The starting design was an antibody Fv modelled against a bacterial acyl-CoA thioesterase, where it sat on a patch of strands and neighbouring loops, held mostly by its heavy chain.

Target sequence: MMDNNSNSYVTIELPVQWGDMDAAQHVNNTVYLRWIESARIQMFRKMQEGKLEFGKIIPILAWQDCKYIFPVTFPDQVIITVDVIELLEDRILCEGKIHSKKHERIVAISKTLLVAFDREESKKQQLPQKWTKSLTDFYGSSILK

Starting design: VH: QVQLQQPGTDLVKPGASVKLSCKASGYEIYLSAMHWVKQRPGQGLEWIGNIWLISGDPNQNEKFKNKATLTVDKSSSTAYMHLSSLTSEDSAVYYCAIRNQENYYWGQGTTLTVSS VL: DIVMTQSQKFMSTSVGDRVSVTCKASQNVGSFLAWYQQKPGQSPKALIYSASKRHSGVPDRFTGSGSGTDFTLTISDVQSEDLTEYFCEQYNNLPLTFGGGTKLEIK

Folding the sequences together gives this model.
Amino acid sequence: MMDNNSNSYVTIELPVQWGDMDAAQHVNNTVYLRWIESARIQMFRKMQEGKLEFGKIIPILAWQDCKYIFPVTFPDQVIITVDVIELLEDRILCEGKIHSKKHERIVAISKTLLVAFDREESKKQQLPQKWTKSLTDFYGSSILK
Amino acid sequence: QVQLQQPGTDLVKPGASVKLSCKASGYEIYLSAMHWVKQRPGQGLEWIGNIWLISGDPNQNEKFKNKATLTVDKSSSTAYMHLSSLTSEDSAVYYCAIRNQENYYWGQGTTLTVSS
Amino acid sequence: DIVMTQSQKFMSTSVGDRVSVTCKASQNVGSFLAWYQQKPGQSPKALIYSASKRHSGVPDRFTGSGSGTDFTLTISDVQSEDLTEYFCEQYNNLPLTFGGGTKLEIK
Repeated sequence: MMDNNSNSYVTIELPVQWGDMDAAQHVNNTVYLRWIESARIQMFRKMQEGKLEFGKIIPILAWQDCKYIFPVTFPDQVIITVDVIELLEDRILCEGKIHSKKHERIVAISKTLLVAFDREESKKQQLPQKWTKSLTDFYGSSILK
Repeated sequence: QVQLQQPGTDLVKPGASVKLSCKASGYEIYLSAMHWVKQRPGQGLEWIGNIWLISGDPNQNEKFKNKATLTVDKSSSTAYMHLSSLTSEDSAVYYCAIRNQENYYWGQGTTLTVSS
Repeated sequence: DIVMTQSQKFMSTSVGDRVSVTCKASQNVGSFLAWYQQKPGQSPKALIYSASKRHSGVPDRFTGSGSGTDFTLTISDVQSEDLTEYFCEQYNNLPLTFGGGTKLEIK
């Protein structure tokens, strides 16, 4: 029985490194995307019952945006969450959020569109049922459109 | 909207221990840190420490390292502060508070009386 | 620890006046400074964050200013409900520290 779900599908924490900052003395915008990627990798592990090995169907990033809300500096810790906001038979739209522990606020929101890609036949494919089952078990079957 | 729920009073004897609670509710509250603040009668405010509701990671004021222990029950979004070896110096109002995206929310406070 | 000093413990004012409460940090805290109002028997109420930004629902008569080490809370057109106590807090460094408070009293 699922609890009333107030938690994200994935949540991770990462330290801000001194070297993440650029000459403007703030964390570079590309690092925010790397943090989102780290959380997305944990999402794939969860969808695959803890394993990162992919078969012939792999997730390909088709599109990504990021809204930068607040500058992050060293030292800090960031909390990154990833949730699915739209699920189709062949694609997943994710929303990533980054929270600064030092500033106690959201600092970025990112959307990422993932498509299933058959790397042997080099074409788009349906999402594996293992992935969609994990997501529908978490969000409920109505997430799948 | 964030809401913080604390018991109103507690009366304890010197040398005892007490566990104060603060239940948080609100959208994405688990991403917040719960702060604890002490205020003795007619005195200013002292920051005791905080604890992250998501991880249970605490940061404590060195003054309170041997007095207060902060914990969290993640499933209920309830933070706890355990105060040990109570003396009259520990008689105070203890507030919990959350900063959430530059908004600050305070509980009503628990008045602790340590009476010999 | 960063020491926050509110040099005046009490200030006398009248309804309709303009009054300024000061706060000094022992070292640079940038703009990481908050102001709180506290009425007797109540929990603190946040007024100002980031030195100069009002929290939602705080009346326009409350204005924060300053940066670094010297900060001011200004109350224009003082109302009778404003005759209470005000604290500053720095949140640049752990441990978080508060000023000793300034009580506004009727003249």

Binder residues are marked HC (heavy chain) or LC (light chain), and unmarked residues belong to the target. Numbering is sequential along each chain. All structures and binding effects were computed rather than measured, with a model scoring each interface.

In CDR-H1, HC E28 formed a salt bridge with K97, HC Y30 lay against S6 and N7 while hydrogen bonding to S8, and HC L31 rested on T81. Three loops converged on E104, which received a hydrogen bond from HC H35, packing from HC W52, and both packing and a salt bridge from HC R99.

In CDR-H2, HC W52 also touched I79 and K101, HC I54 covered T11 and I79, and HC D57 paired with K101 while sitting near the like charge of E13. HC Q101 in CDR-H3 leaned on R105, and LC F32 in CDR-L1 met H103. This design was the first running best, the reference from which each variant was made and against which it was judged.

The first variant, HC I29V in CDR-H1, scored about level with the start. The mutation shortened a branched hydrophobic side chain by one carbon. Neither residue made a lasting contact with the target, so there was probably little to gain or lose. It was not carried forward.

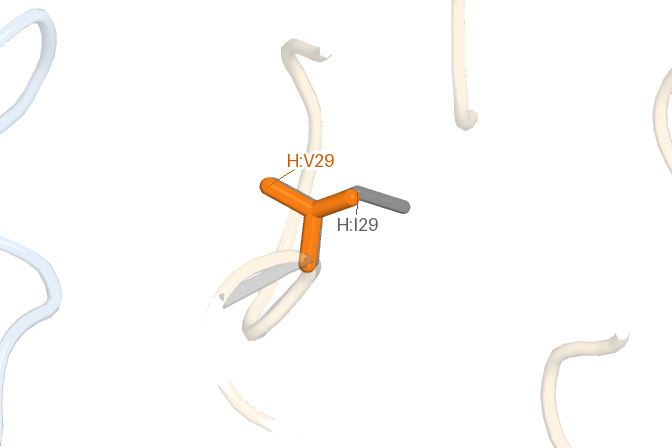
HC I29V, with the old side chain in gray and the new in orange; target residues, blue in these close-ups, are too distant to be drawn here. The close-ups each come from a single predicted structure, whose polar contacts are dashed; only those that persist from model to model count as bonds in the text.

HC Y30H left predicted binding about the same and was not kept. The smaller histidine ring still met N7 but gave up the packing on S6 and the hydrogen bonds to S8. Elsewhere in the loop, HC Y27 gained a hydrogen bond to K97 and HC L31 reached H99, which may have offset those losses.

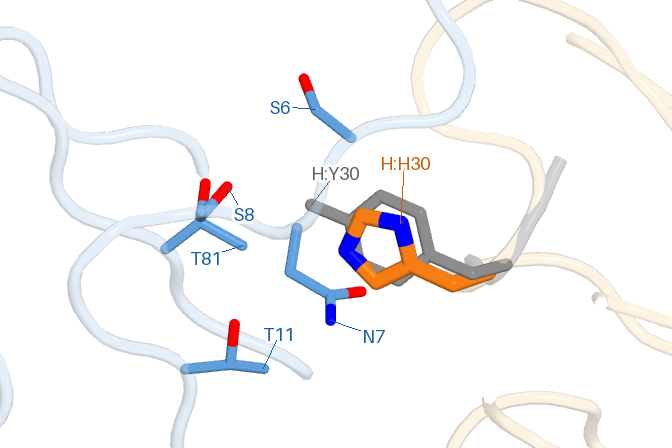
HC Y30H with target residues S6, N7, S8, T11 and T81.

The pair HC E28D and HC R99Q scored far below the running best. The model could not place this variant reliably, so its contacts could not be read. The first mutation shortened the acid that had reached K97, and the second removed the positive charge that had paired with E104. Both salt bridges were therefore at risk, and this variant could not separate the two effects.

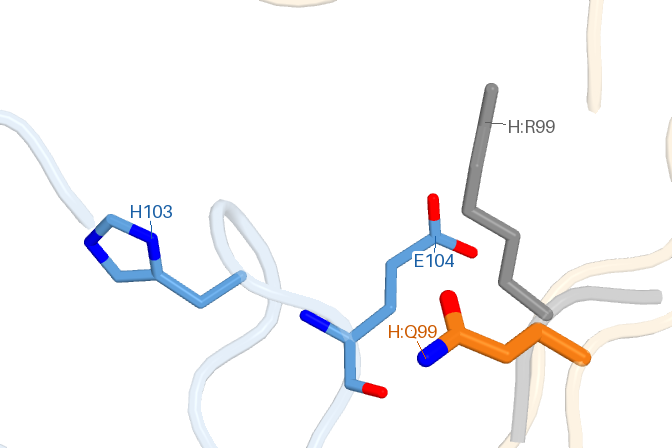
HC R99Q, laid onto the earlier design's pose, with target residues H103 and E104.

With HC D57T in CDR-H2, the Fv was predicted to bind more weakly. Aspartate had occupied a mixed environment, attracted by K101 and repelled by E13. Neutral threonine held no regular contact with either, and HC I54 came away from I79, although HC Y27 gained a hydrogen bond to K97. The salt bridge and nearby packing seemed to be worth more than relief from the repulsion.

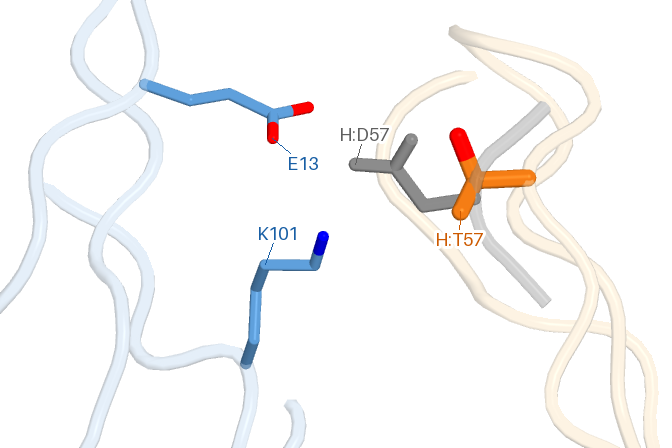
HC D57T with target residues E13 and K101.

The predicted effect of HC H35R in CDR-H1 was strongly negative. Histidine had hydrogen bonded to E104, whereas the arginine variant had no dependable binding pose. A positive charge near an acid can look attractive, but E104 already had HC R99 and HC W52 around it. A second long, charged side chain may have crowded that arrangement.

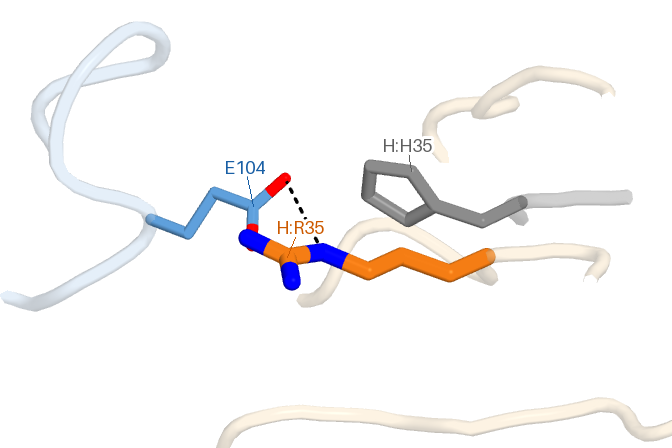
HC H35R with target residue E104.

HC R99Y in CDR-H3 underperformed by a wide margin in silico. Arginine had both lain against E104 and balanced its charge, and with tyrosine the placement of the Fv became uncertain. An aromatic ring can supply packing surface but cannot form a salt bridge, which suggested that this position needed arginine's charge, its flexible reach, or both.

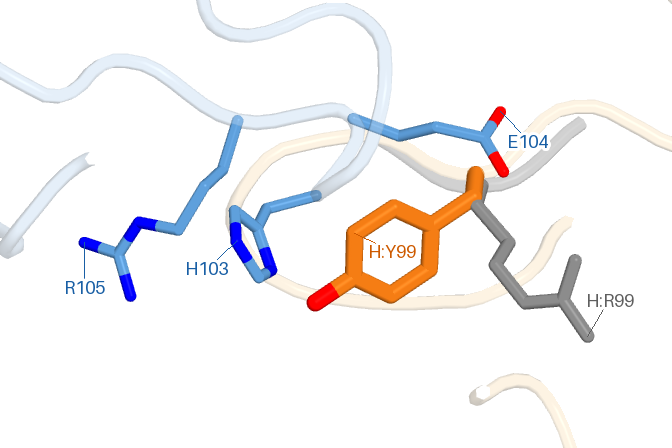
HC R99Y, laid onto the earlier design's pose, with target residues H103, E104 and R105.

A variant combining HC Y30W and HC S55L was far inferior by the score. HC Y30 had fitted against S6, N7 and S8, while HC S55 in CDR-H2 had only grazed E13 and K101. No trustworthy pose emerged afterwards. Both mutations added bulk and removed a hydroxyl, so a poor fit in polar surroundings was plausible at either site.

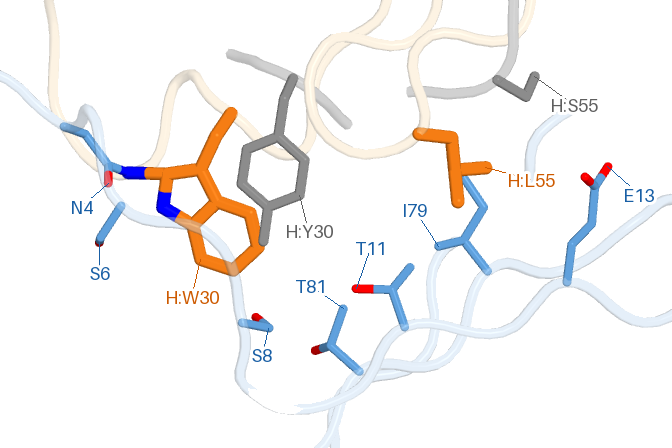
HC Y30W and HC S55L with target residues N4, S6, S8, T11, E13, I79 and T81.

HC Y27W in CDR-H1 scored below the running best. Tyrosine had made only glancing contact with K97, and the larger tryptophan did no more. In the neighbouring loop, HC I54 lost its packing on I79. That hinted at an indirect effect on how the Fv sat, since the contacts at the mutated position did not explain the decline.

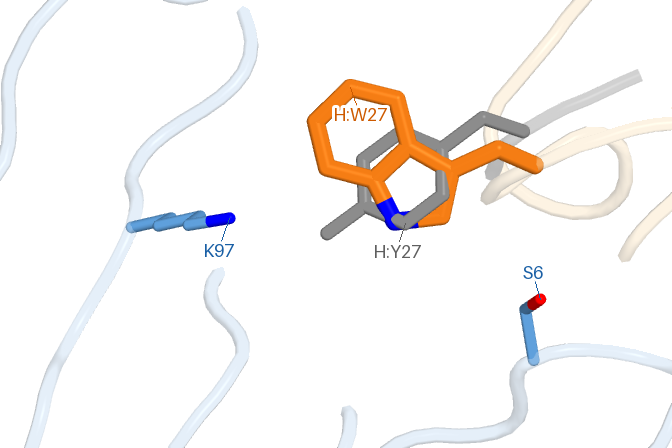
HC Y27W with target residues S6 and K97.

The HC D57W variant was predicted to bind much more weakly. The acid that had paired with K101 gave way to a large, uncharged ring system, and the model found no convincing pose. Threonine and tryptophan had now both done worse than aspartate, consistent with a useful salt bridge. Tryptophan's bulk may have accounted for its larger penalty.

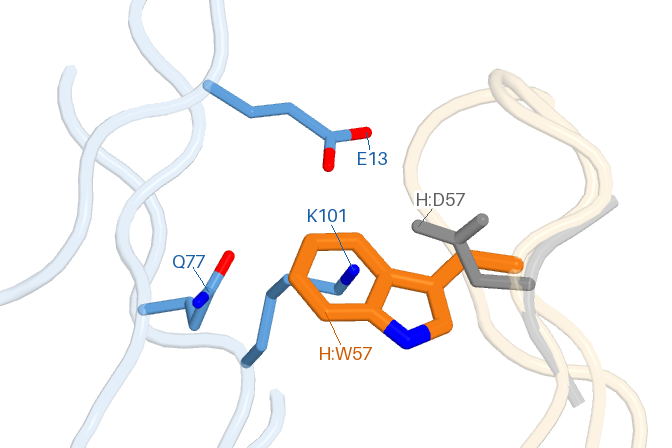
HC D57W with target residues E13, Q77 and K101.

Together, HC S55H and HC E102Q had a large negative predicted effect. HC S55 had just brushed E13 and K101, and HC E102 in CDR-H3 had no stable target contact, yet the variant could not be positioned with confidence. The old contacts offered little explanation. Histidine may have been too large for its site, or the glutamate may have helped to shape its loop.

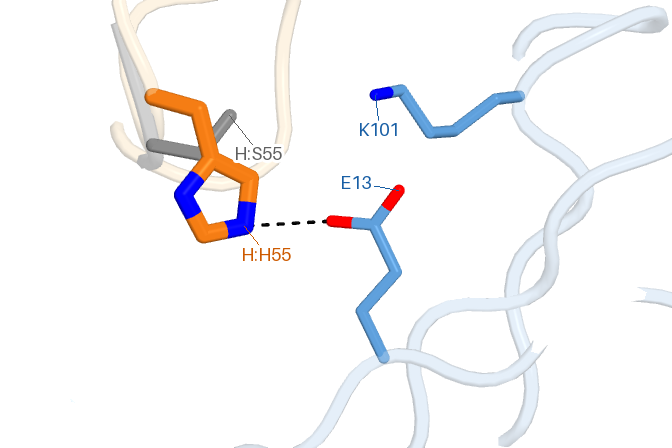
HC S55H with target residues E13 and K101.

Pairing HC Y30H with HC E102G gave a variant that underperformed in silico. The pose shifted, leaving histidine only faintly touching S6 and S8, while glycine, like the glutamate before it, held no lasting contact. New contacts appeared without making up the difference: HC E28 packed against K97, the backbone of HC L31 hydrogen bonded to H99, and HC S77 hydrogen bonded to N5.

Because HC Y30H alone had been about neutral, the loss pointed to HC E102G or to the combination. Glycine allows more backbone freedom and may have loosened CDR-H3.

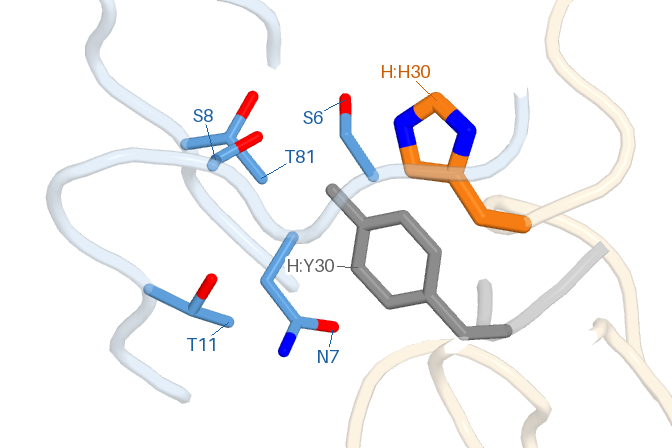
HC Y30H beside target residues S6, N7, S8, T11 and T81.

LC F32Y made no appreciable difference to the score. Tyrosine lay against H103 as phenylalanine had, suggesting that the shared ring did the work and the added hydroxyl was merely tolerated. HC Y27 gained a hydrogen bond to K97, and HC Y30 lost its packing on S6. The starting design remained the running best.

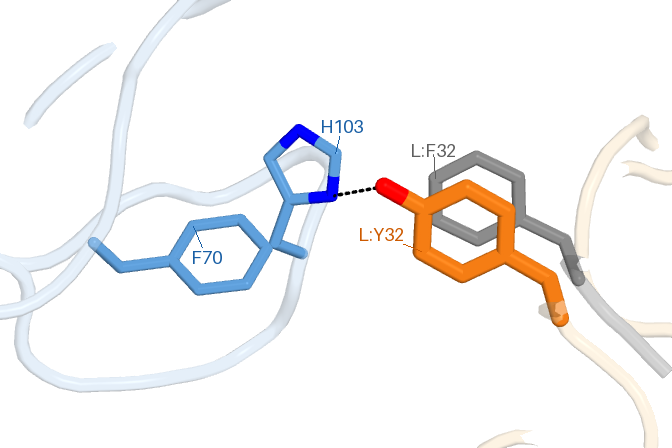
LC F32Y with target residues F70 and H103.

A variant combining HC I54L and HC Q101D outperformed the start in silico and became the running best. Leucine, an isomer of isoleucine that branches farther from the backbone, kept the contact with I79 but not that with T11. Aspartate exchanged glutamine's packing on R105 for a hydrogen bond to the backbone of I106. HC Y30 also stopped packing against S6.

A short carboxylate is well suited to accepting a hydrogen bond from a backbone NH, so it may have anchored CDR-H3 to the target strand. Neither mutation was tried alone, however, and both were carried forward.

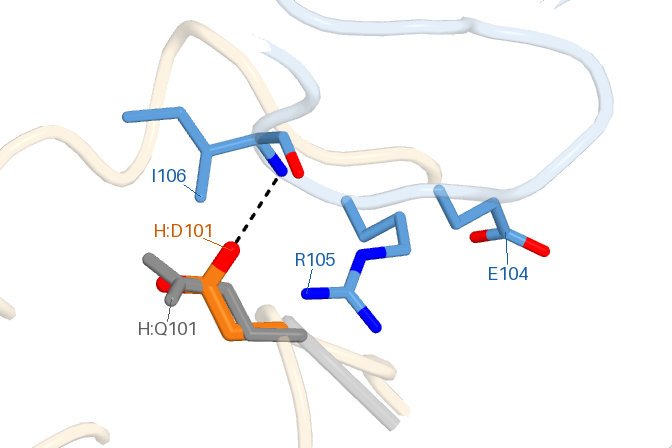
HC Q101D with target residues E104, R105 and I106.

On this new background, HC R99Q with LC F32Y scored far below the running best. The original residues had engaged E104 and H103 respectively, and the variant had no reliable pose. LC F32Y had been about neutral earlier, whereas every variant lacking HC R99 had fared much worse. Loss of the arginine's pairing with E104 was thus the likelier cause.

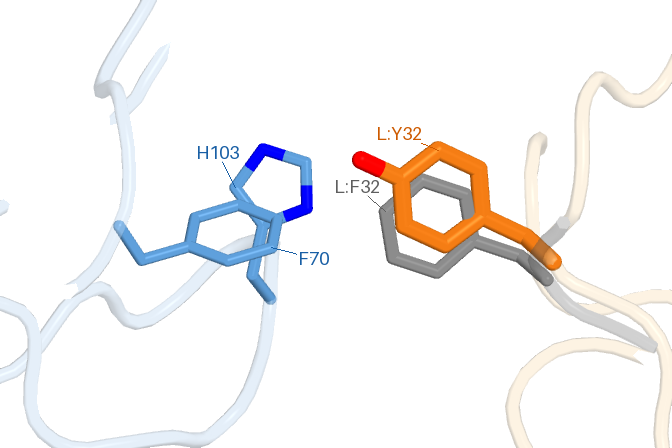
LC F32Y, laid onto the earlier design's pose, with target residues F70 and H103.

The combination of HC Y30E and HC S55K was predicted to bind far more weakly. In the running best, HC Y30 had packed against N7 and hydrogen bonded to T11 and the backbone of S8. In the variant's shifted pose, glutamate merely skimmed N7. Lysine formed no salt bridge with E13 and touched it as lightly as serine had.

Losing the tyrosine's contacts was a plausible cause. Still, every variant that enlarged HC S55 had done much worse, always alongside a second mutation, so the lysine could not be cleared.

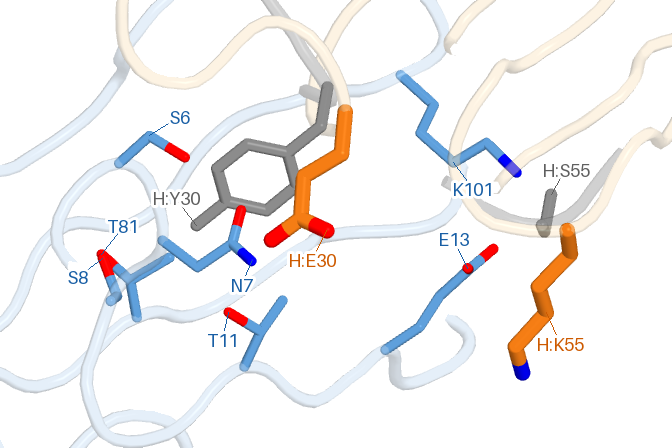
HC Y30E and HC S55K with target residues S6, N7, S8, T11, E13, T81 and K101.

HC E28Q was predicted to bind much more tightly and became the running best. Glutamine has nearly the shape of glutamate, but its neutral amide can donate hydrogen bonds as well as accept them. It gave up the salt bridge with K97 for a hydrogen bond to S8, and HC Y30 gained packing on T11.

The change of partner may have seated CDR-H1 better against the target's N-terminal stretch. A salt bridge can also be worth less than it appears, because both charges must shed some water to form it.

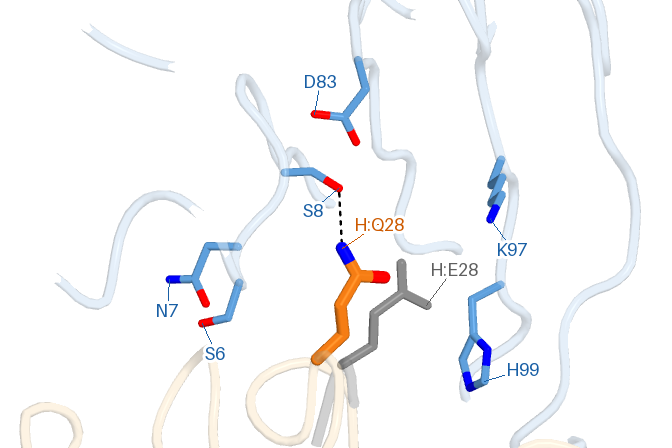
HC E28Q with target residues S6, N7, S8, D83, K97 and H99.

The best design overall carried HC E28Q, HC I54L and HC Q101D. It was far superior to the start by the score, and its interface was predicted with confidence.

Final design: VH: QVQLQQPGTDLVKPGASVKLSCKASGYQIYLSAMHWVKQRPGQGLEWIGNIWLLSGDPNQNEKFKNKATLTVDKSSSTAYMHLSSLTSEDSAVYYCAIRNDENYYWGQGTTLTVSS VL: DIVMTQSQKFMSTSVGDRVSVTCKASQNVGSFLAWYQQKPGQSPKALIYSASKRHSGVPDRFTGSGSGTDFTLTISDVQSEDLTEYFCEQYNNLPLTFGGGTKLEIK

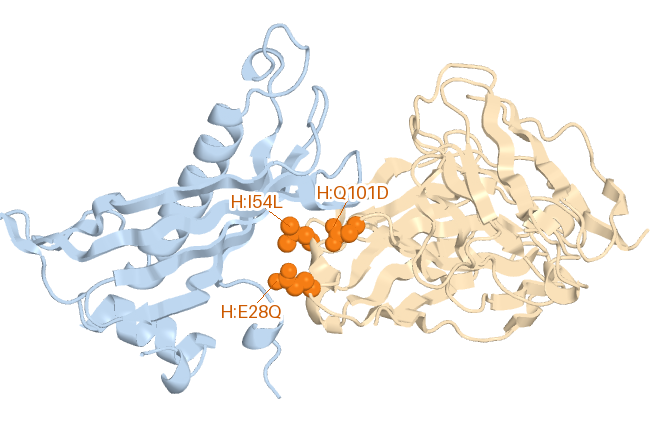
The whole final complex, with the target in pale blue, the binder in pale orange and the side chains that differ from the start as orange spheres.

Against this target, the predictions favored a binder that surrounded E104 with a hydrogen bond from HC H35, an aromatic surface from HC W52 and a positive charge from HC R99. Beside these, the short acid HC D101 hydrogen bonded to the backbone of I106. In the final model it also packed against R105 and I106 and joined E104 backbone to backbone, although its benefit was seen only together with HC L54. An acid at HC 57 was preferred opposite K101, despite nearby E13.

Around that core, the favored design used hydrophobic side chains: HC L31 on T81, HC L54 on T11 and I79 in the final model, and LC F32 on F70 and H103, with tyrosine tolerated there. CDR-H1 did best with a neutral amide at HC 28 for S8 and a polar aromatic ring at HC 30 for N7, S8 and T11.

The predictions argued against replacing HC R99 or HC D57, putting arginine at HC 35, and enlarging HC Y27 to tryptophan. Less certainly, because the evidence came from paired mutations, they also discouraged larger residues at HC 55, tryptophan or glutamate at HC 30, and replacing HC E102.